Client: The target is a dehydrogenase from Streptomyces.

Target sequence: MLLTADDHSALHRLPSVEAGRPARGYAHYSASRAAVVTHARAAAVEYGPLGIRVNTVSPGLVHREGLDADWPEGVRRWERAAPAGRLESPRDVGDACVFLASPLASWITGHDLVVDGGVSARPSW

Starting binder: GVEVKIIKREDQEYIIIIPDLPIGPGVEIQHFIIITAKDLKYFKKVEEIAEKLAEINAKTLEEIAKQ

A model of the two together, with the target as the first chain:
Amino acid sequence: MLLTADDHSALHRLPSVEAGRPARGYAHYSASRAAVVTHARAAAVEYGPLGIRVNTVSPGLVHREGLDADWPEGVRRWERAAPAGRLESPRDVGDACVFLASPLASWITGHDLVVDGGVSARPSW
Amino acid sequence: GVEVKIIKREDQEYIIIIPDLPIGPGVEIQHFIIITAKDLKYFKKVEEIAEKLAEINAKTLEEIAKQ
Repeated sequence: MLLTADDHSALHRLPSVEAGRPARGYAHYSASRAAVVTHARAAAVEYGPLGIRVNTVSPGLVHREGLDADWPEGVRRWERAAPAGRLESPRDVGDACVFLASPLASWITGHDLVVDGGVSARPSW
Repeated sequence: GVEVKIIKREDQEYIIIIPDLPIGPGVEIQHFIIITAKDLKYFKKVEEIAEKLAEINAKTLEEIAKQ
């Protein structure tokens, strides 16, 4: 059974990144991601027998109002790195979350779905 | 904060966790944890898993920030 239109809309309304200044570089993001992914994977194995699936979505830099002004260097770097030449939108992330929650992903558990428009596919960036 | 969304359909329930953790100025961590159960009797278990994972994520970032 597919998610309802209301469910789909709620997932697409997920909050984007809030205002603030860059305090940390990409290394902190990578370390935090690894910890979350590792623990989610363990939960997927432990609770799989109950029919519980556990997955993560790791987005790239998600656009929000004011981000260009708050972090212009980061925006330019991410736009250049993304093959499509734009920042990710909240809808791009929400669509991935809807997929993982849906029966279409019934045999996916313990997986980290990178949703960064191909940025991490580059050897370096 | 952690935002938890619950999507319920007949005999299934989906829980989505949105950790609110920063990685840069105005750029918070948006690692989404998607926990899905086919049987509603496991709803409390799914909540427990979600809360534990959110707590681990928050503690990990606090420890990293101290380095």

Consultant: Every structure here, and every gain, loss or lack of change in affinity, is a computational estimate rather than a measurement.

Client: What happens with proline 25 to glutamate, glycine 26 to aspartate and threonine 60 to histidine?

Consultant: In the binder, Pro25 has no stable contact, its loop neighbour Gly26 grazes the target's Glu18, Arg21 and Arg64, and helical Thr60 rests on the target's Ala35. Predicted affinity is essentially unchanged. Neither acid finds a partner and His60 keeps the same one, so the starting binder remains the parent sequence.

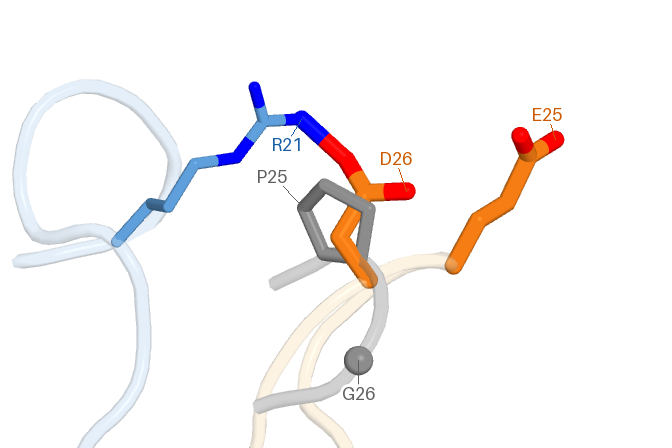
Glycine 26 to aspartate and proline 25 to glutamate with target Arg21, the old binder overlaid on the new pose (old side chains gray, new orange, target blue). Throughout, dashed lines are the polar contacts of just the one model drawn; the text counts only contacts that most of the models share.

Client: And isoleucine 23 to leucine?

Consultant: The binder's Ile23, on its second strand, lies against the target's Tyr29. This mutant is predicted to bind about as tightly. Leu23 loses that contact while the binder's Phe32 reaches target Pro59, perhaps an even trade. The parent sequence stays.

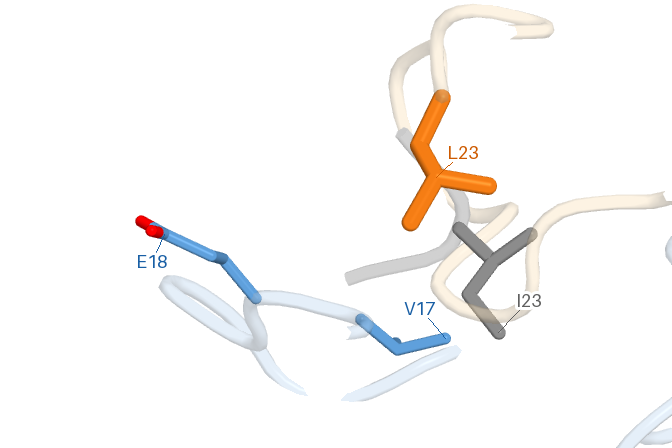
Isoleucine 23 to leucine with target Val17 and Glu18, the old binder overlaid on the new pose.

Client: What about glutamate 3 to glutamine?

Consultant: Glu3, on the binder's first strand, has no lasting partner. Predicted affinity holds level. The pose shifts and Gln3 brushes target Leu14, but the charge seems unimportant here. The mutation is not kept.

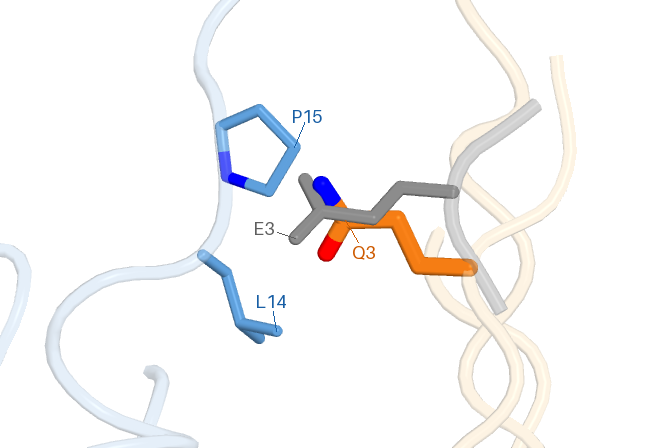
Glutamate 3 to glutamine with target Leu14 and Pro15.

Client: Suppose we combine isoleucine 23 to leucine, histidine 31 to glutamine and lysine 45 to glutamine?

Consultant: The binder's Ile23 touches target Tyr29, its third-strand His31 touches target Tyr29, Ser32 and Arg33, and its helical Lys45 touches target Tyr47. Predicted affinity increases, and this mutant becomes the parent sequence.

In a shifted pose, Gln31 hydrogen bonds to target Ser58 and lies against Arg33 and Val36. Leu23 also meets Arg33, Gln45 keeps Tyr47, and the binder's Glu28 and Ile29 reach target Trp71 and Trp78. A flexible amide may suit this partly polar site, but no single mutation can take the credit.

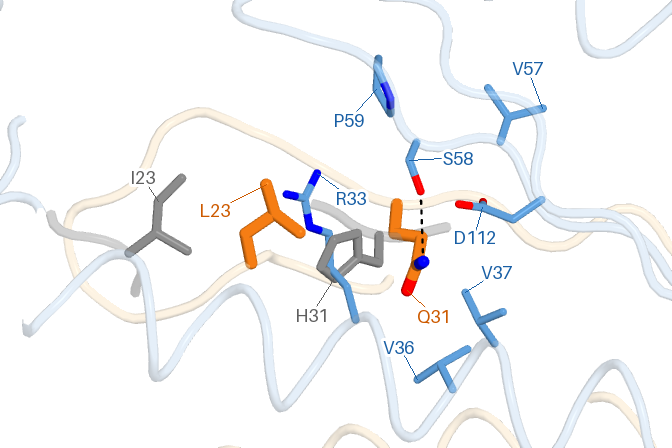
Histidine 31 to glutamine and isoleucine 23 to leucine with target Arg33, Val36 and Ser58.

Client: How about glutamate 3 to arginine, glycine 24 to alanine and isoleucine 34 to leucine?

Consultant: The binder's Glu3 and Gly24 have no steady contacts. Its third-strand Ile34 pairs backbones with target Asn55 and nestles against Cys97, Leu100 and Ala101. The mutant is predicted to bind more weakly and is dropped. Arg3 and Ala24 gain nothing, Leu34 trades Ala101 for Val57, and the binder's Ile16 also loses Ala101. Looser packing there could contribute, though any of the three may be responsible.

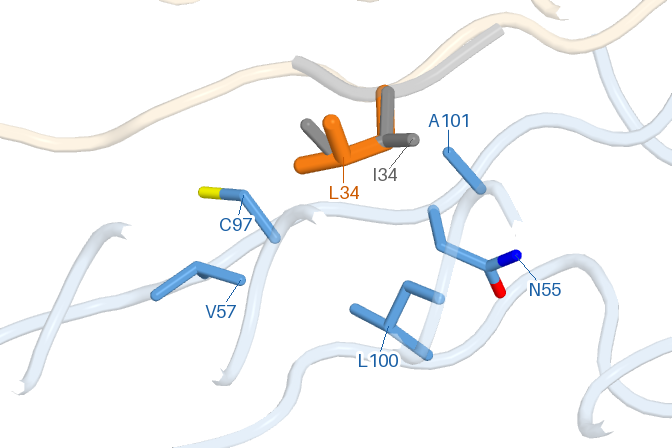
Isoleucine 34 to leucine with target Asn55, Val57, Cys97, Leu100 and Ala101.

Client: And leucine 53 to glutamate?

Consultant: Leu53, in the binder's helix, sits against target His39 and Ala40. Predicted affinity decreases, so the parent sequence stands. Glu53 hydrogen bonds to both residues, but stripping water from a charged group probably costs more than those bonds repay.

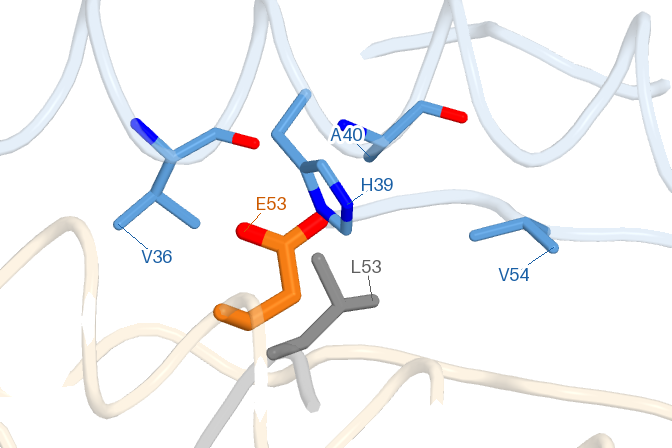
Leucine 53 to glutamate with target Val36, His39, Ala40 and Val54.

Client: What of glutamate 3 to serine, glutamine 31 to leucine and isoleucine 34 to tyrosine?

Consultant: The binder's Glu3 is free, Gln31 bonds to target Ser58, and Ile34 covers the target's hydrophobic patch around Cys97. Predicted affinity decreases sharply, and the mutant is discarded. No reliable pose emerges, so new contacts are unknown. Leucine cannot make glutamine's side-chain hydrogen bond and tyrosine may crowd the patch, but both explanations are conjecture.

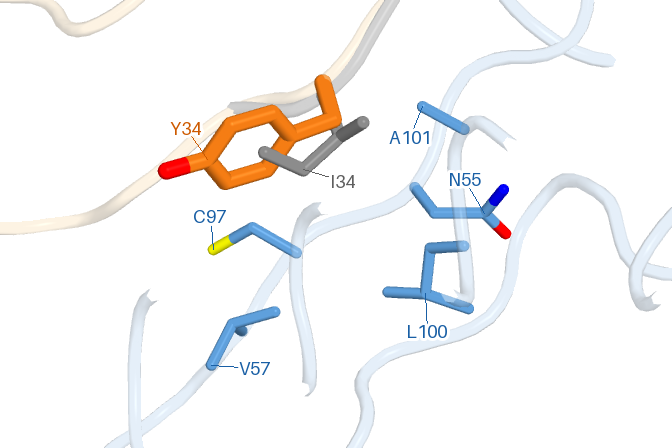
Isoleucine 34 to tyrosine with target Asn55, Val57, Cys97, Leu100 and Ala101.

Client: And glycine 24 to aspartate, glutamine 31 to aspartate and asparagine 57 to serine?

Consultant: The binder's Gly24 has no partner, Gln31 contacts target Arg33, Val36 and Ser58, and helical Asn57 bonds to target Ser32 while touching Val36. This mutant is predicted to bind much more weakly and is set aside. Asp24 skims target Gly25 and His28. Asp31 bonds to target Tyr29 instead of Ser58, and both it and Ser57 lose Val36. Shorter side chains may leave that surface poorly covered.

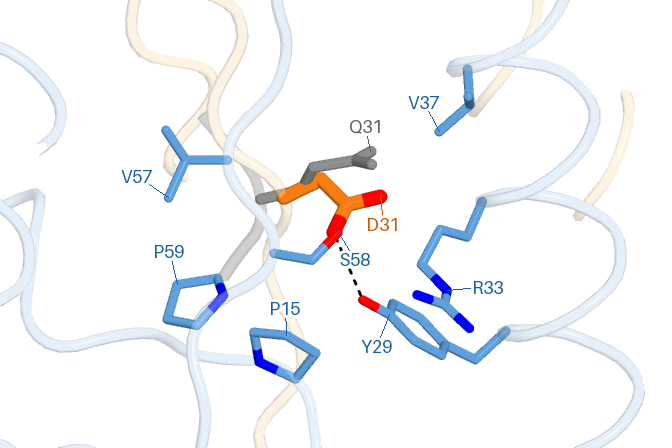
Glutamine 31 to aspartate with target Tyr29, Arg33 and Ser58.

Client: What does tyrosine 42 to phenylalanine do?

Consultant: Tyr42, in a binder loop, leans on target Leu50 and Ile52. Predicted affinity decreases, so tyrosine stays. Phe42 touches the same residues, and the contacts don't explain why losing the hydroxyl matters.

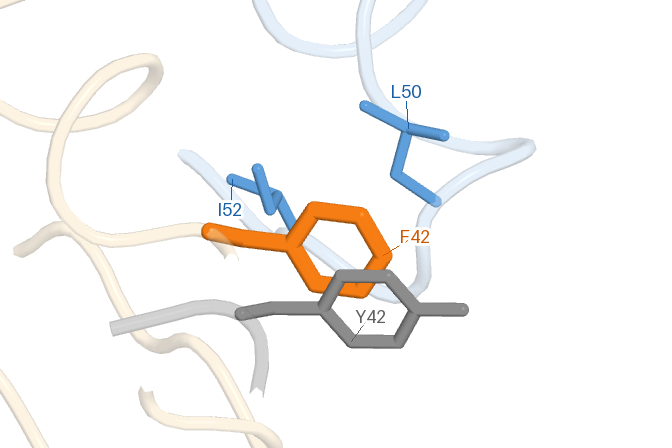
Tyrosine 42 to phenylalanine with target Leu50 and Ile52.

Client: And asparagine 57 to isoleucine?

Consultant: The binder's Asn57 hydrogen bonds to target Ser32 and touches Val36. The mutant is predicted to bind more tightly and becomes the parent sequence. Ile57 gives up the bond but packs against target Val36 and His39. The pose shifts, bringing the binder's Tyr14, Pro19 and Leu21 onto target Ala101, Val36 and Tyr29, respectively, while a few other contacts lapse. Hydrophobic coverage of this target helix seems worth more than that hydrogen bond.

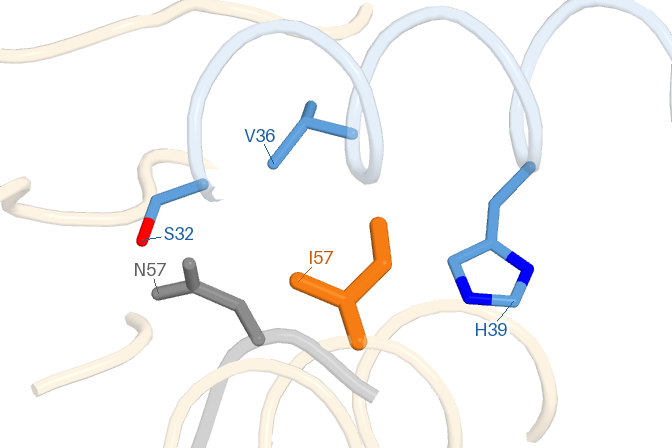
Asparagine 57 to isoleucine with target Ser32, Val36 and His39.

Client: How about valine 4 to glutamine, aspartate 20 to tyrosine and leucine 61 to lysine?

Consultant: The binder's first-strand Val4 pairs backbones with target His12, second-strand Asp20 grazes target Arg13, and helical Leu61 rests on target Ser32. Here predicted affinity decreases steeply, leaving the parent sequence in place. The pose moves and none of the new residues holds a contact. Lost strand pairing and helix packing are plausible causes, but cannot be separated.

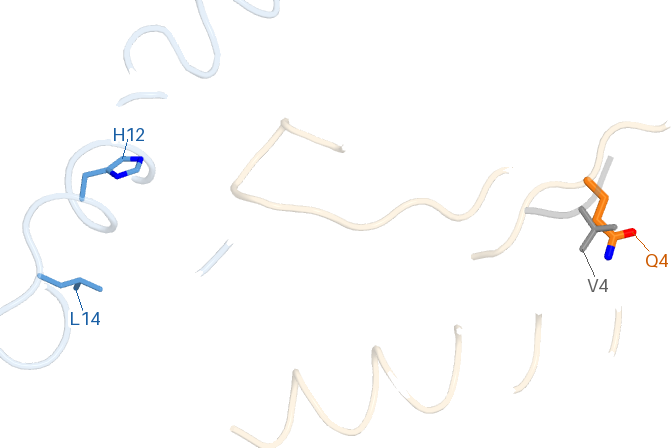
Valine 4 to glutamine with target His12 and Leu14.

Client: And tyrosine 14 to phenylalanine?

Consultant: Tyr14, on the binder's second strand, touches target Ala101. Predicted affinity is much the same, and the mutation is not adopted. Phe14 keeps Ala101 and adds target Val98, suggesting that this hydroxyl is dispensable.

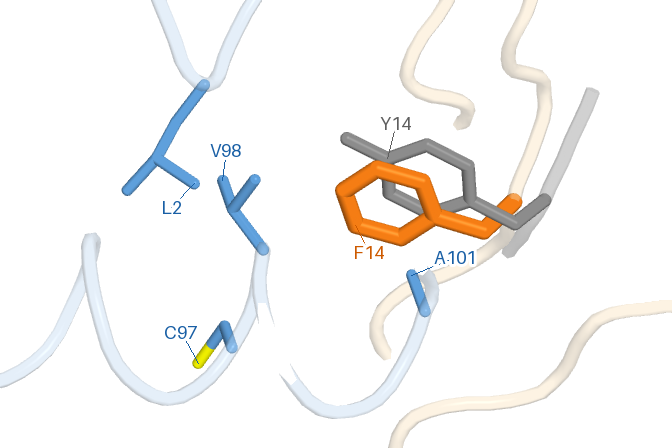
Tyrosine 14 to phenylalanine with target Val98 and Ala101.

Client: What about isoleucine 34 to methionine, threonine 36 to isoleucine and alanine 65 to glutamine?

Consultant: The binder's Ile34 contacts target Val57, Cys97, Leu100 and Ala101, and it and Thr36 pair backbones with target Asn55 and Arg53. The backbone of helical Ala65 bonds to target Arg21 and Arg24. The mutant is predicted to bind comparably and is not kept. Met34 loses Val57 and Ala101, Ile36 picks up Ala101, and Gln65 retains only Arg24. Both strand pairings survive, which may explain the tolerance.

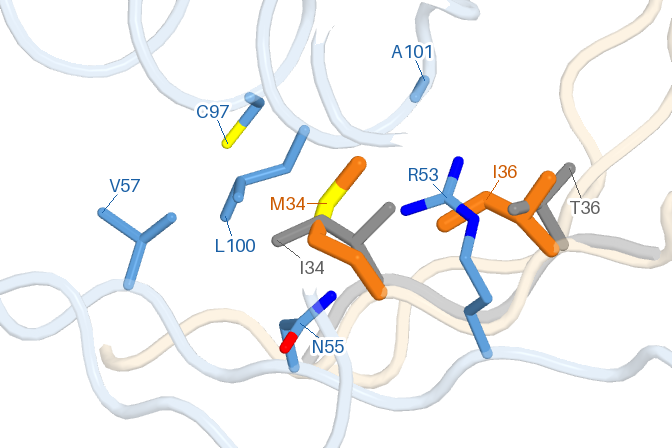
Isoleucine 34 to methionine and threonine 36 to isoleucine with target Arg53, Asn55, Cys97 and Ala101.

Client: And isoleucine 16 to tryptophan, isoleucine 34 to glutamine and lysine 66 to arginine?

Consultant: The binder's second-strand Ile16 and helical Lys66 have no steady partners, while Ile34 occupies the patch around target Cys97. Predicted affinity shows no real change, and the parent sequence stays. In a shifted pose, Gln34 keeps its strand pairing and bonds to Cys97's backbone, Trp16 packs on Cys97, and Arg66 stays free. The tryptophan may replace some of the lost hydrophobic contact.

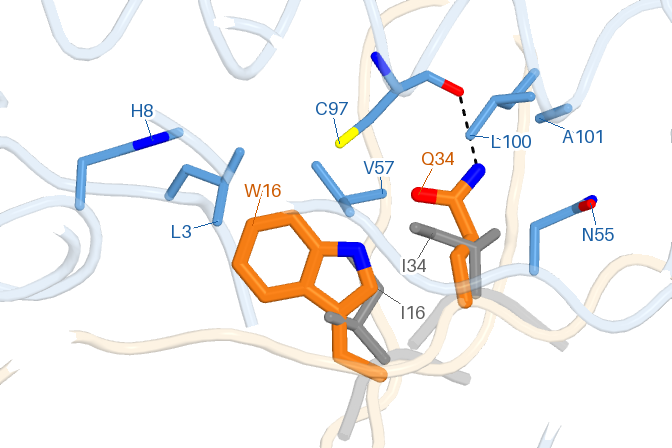
Isoleucine 34 to glutamine and isoleucine 16 to tryptophan with target Asn55, Cys97, Leu100 and Ala101.

Client: What happens with leucine 21 to valine?

Consultant: Leu21, on the binder's second strand, meets target Tyr29, Ser32 and Arg33. The mutant is predicted to bind equally well and is not carried forward. The shorter Val21 loses only Arg33, apparently a minor contact.

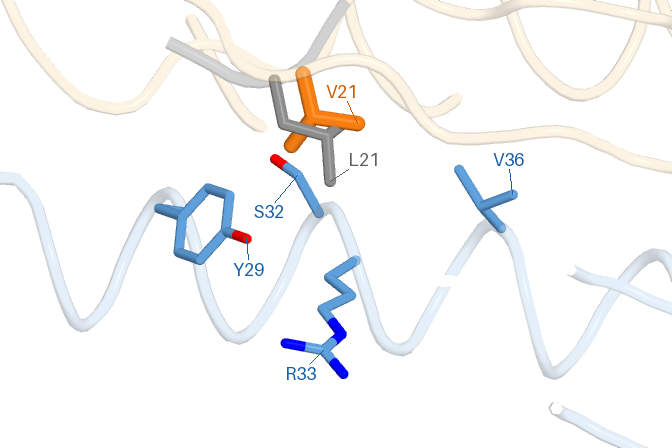
Leucine 21 to valine with target Tyr29, Ser32, Arg33 and Val36.

Client: And lysine 8 to asparagine?

Consultant: Lys8, on the binder's first strand, has no stable contact with the target. Predicted affinity increases, making this the parent sequence. Asn8 has no partner either, so the contacts offer no explanation. An indirect effect on charge or strand shape is possible.

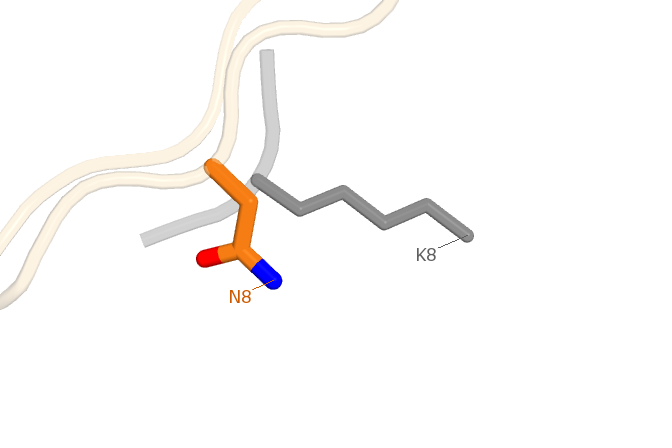
Lysine 8 to asparagine, with no target residue near enough to draw.

Client: What about valine 4 to tyrosine?

Consultant: The binder's Val4 pairs backbones with target Leu11 and His12 and packs against both. The mutant is predicted to bind more weakly and is dropped. The pose shifts and Tyr4 loses these contacts, as Gln4 lost its pairing earlier. Compact, beta-branched valine probably holds this strand in place better than either longer side chain.

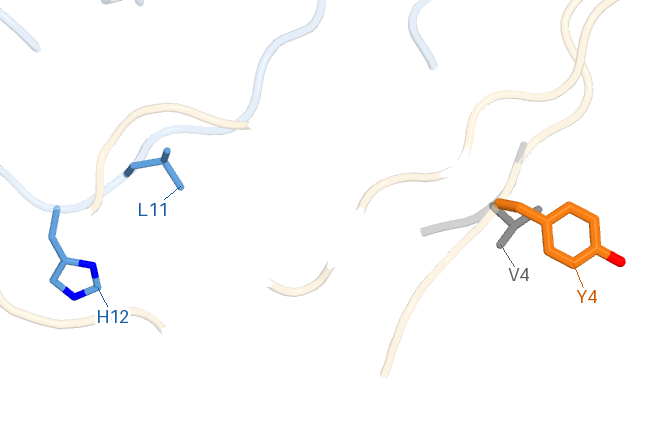
Valine 4 to tyrosine with target Leu11 and His12.

Client: Which design is best overall?

Consultant: The one combining lysine 8 to asparagine, isoleucine 23 to leucine, histidine 31 to glutamine, lysine 45 to glutamine and asparagine 57 to isoleucine. It is predicted to bind far more tightly than the starting binder, with a confidently modelled interface.

Final sequence: GVEVKIINREDQEYIIIIPDLPLGPGVEIQQFIIITAKDLKYFKQVEEIAEKLAEIIAKTLEEIAKQ

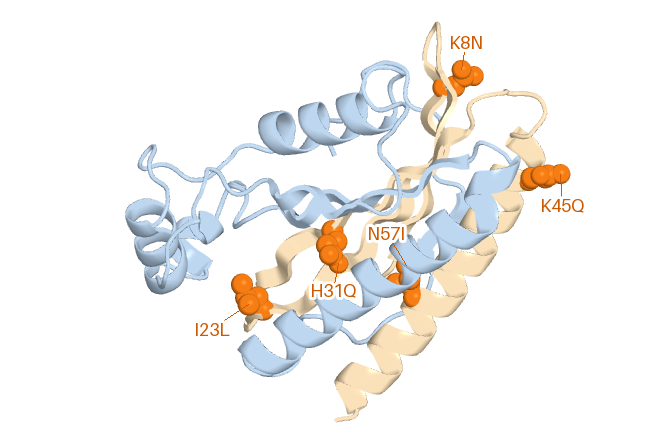
The final complex, with the target pale blue, the binder pale orange and side chains that differ from the start as orange spheres.

Client: So what does this target want from a binder?

Consultant: The predictions favor strand pairing supported by hydrophobic packing. The binder's Phe32, Ile34 and Thr36 pair with target Val57, Asn55 and Arg53, with Phe32 and Ile34 covering the patch around Cys97. Binder position 34 accepts methionine or glutamine alongside other mutations, whereas the mutants containing leucine or tyrosine lose predicted affinity. A second pairing, with target Leu11 and His12, favors compact valine at binder position 4.

Against the target helix bearing Val36 and His39, the predictions favor hydrophobic side chains at binder positions 53 and 57. Glutamine at binder position 31 reaches target Ser58 and appears preferable to leucine or aspartate, though it never changes alone. For unclear reasons, tyrosine is favored at binder position 42 and asparagine at 8.

The predictions argue against an acid at binder position 53, long side chains at 4 and, more tentatively, short polar ones at 31 and 57. Extra hydrogen bonds are no guarantee: Glu53 adds them and predicted affinity decreases, while Ile57 gives one up and it increases.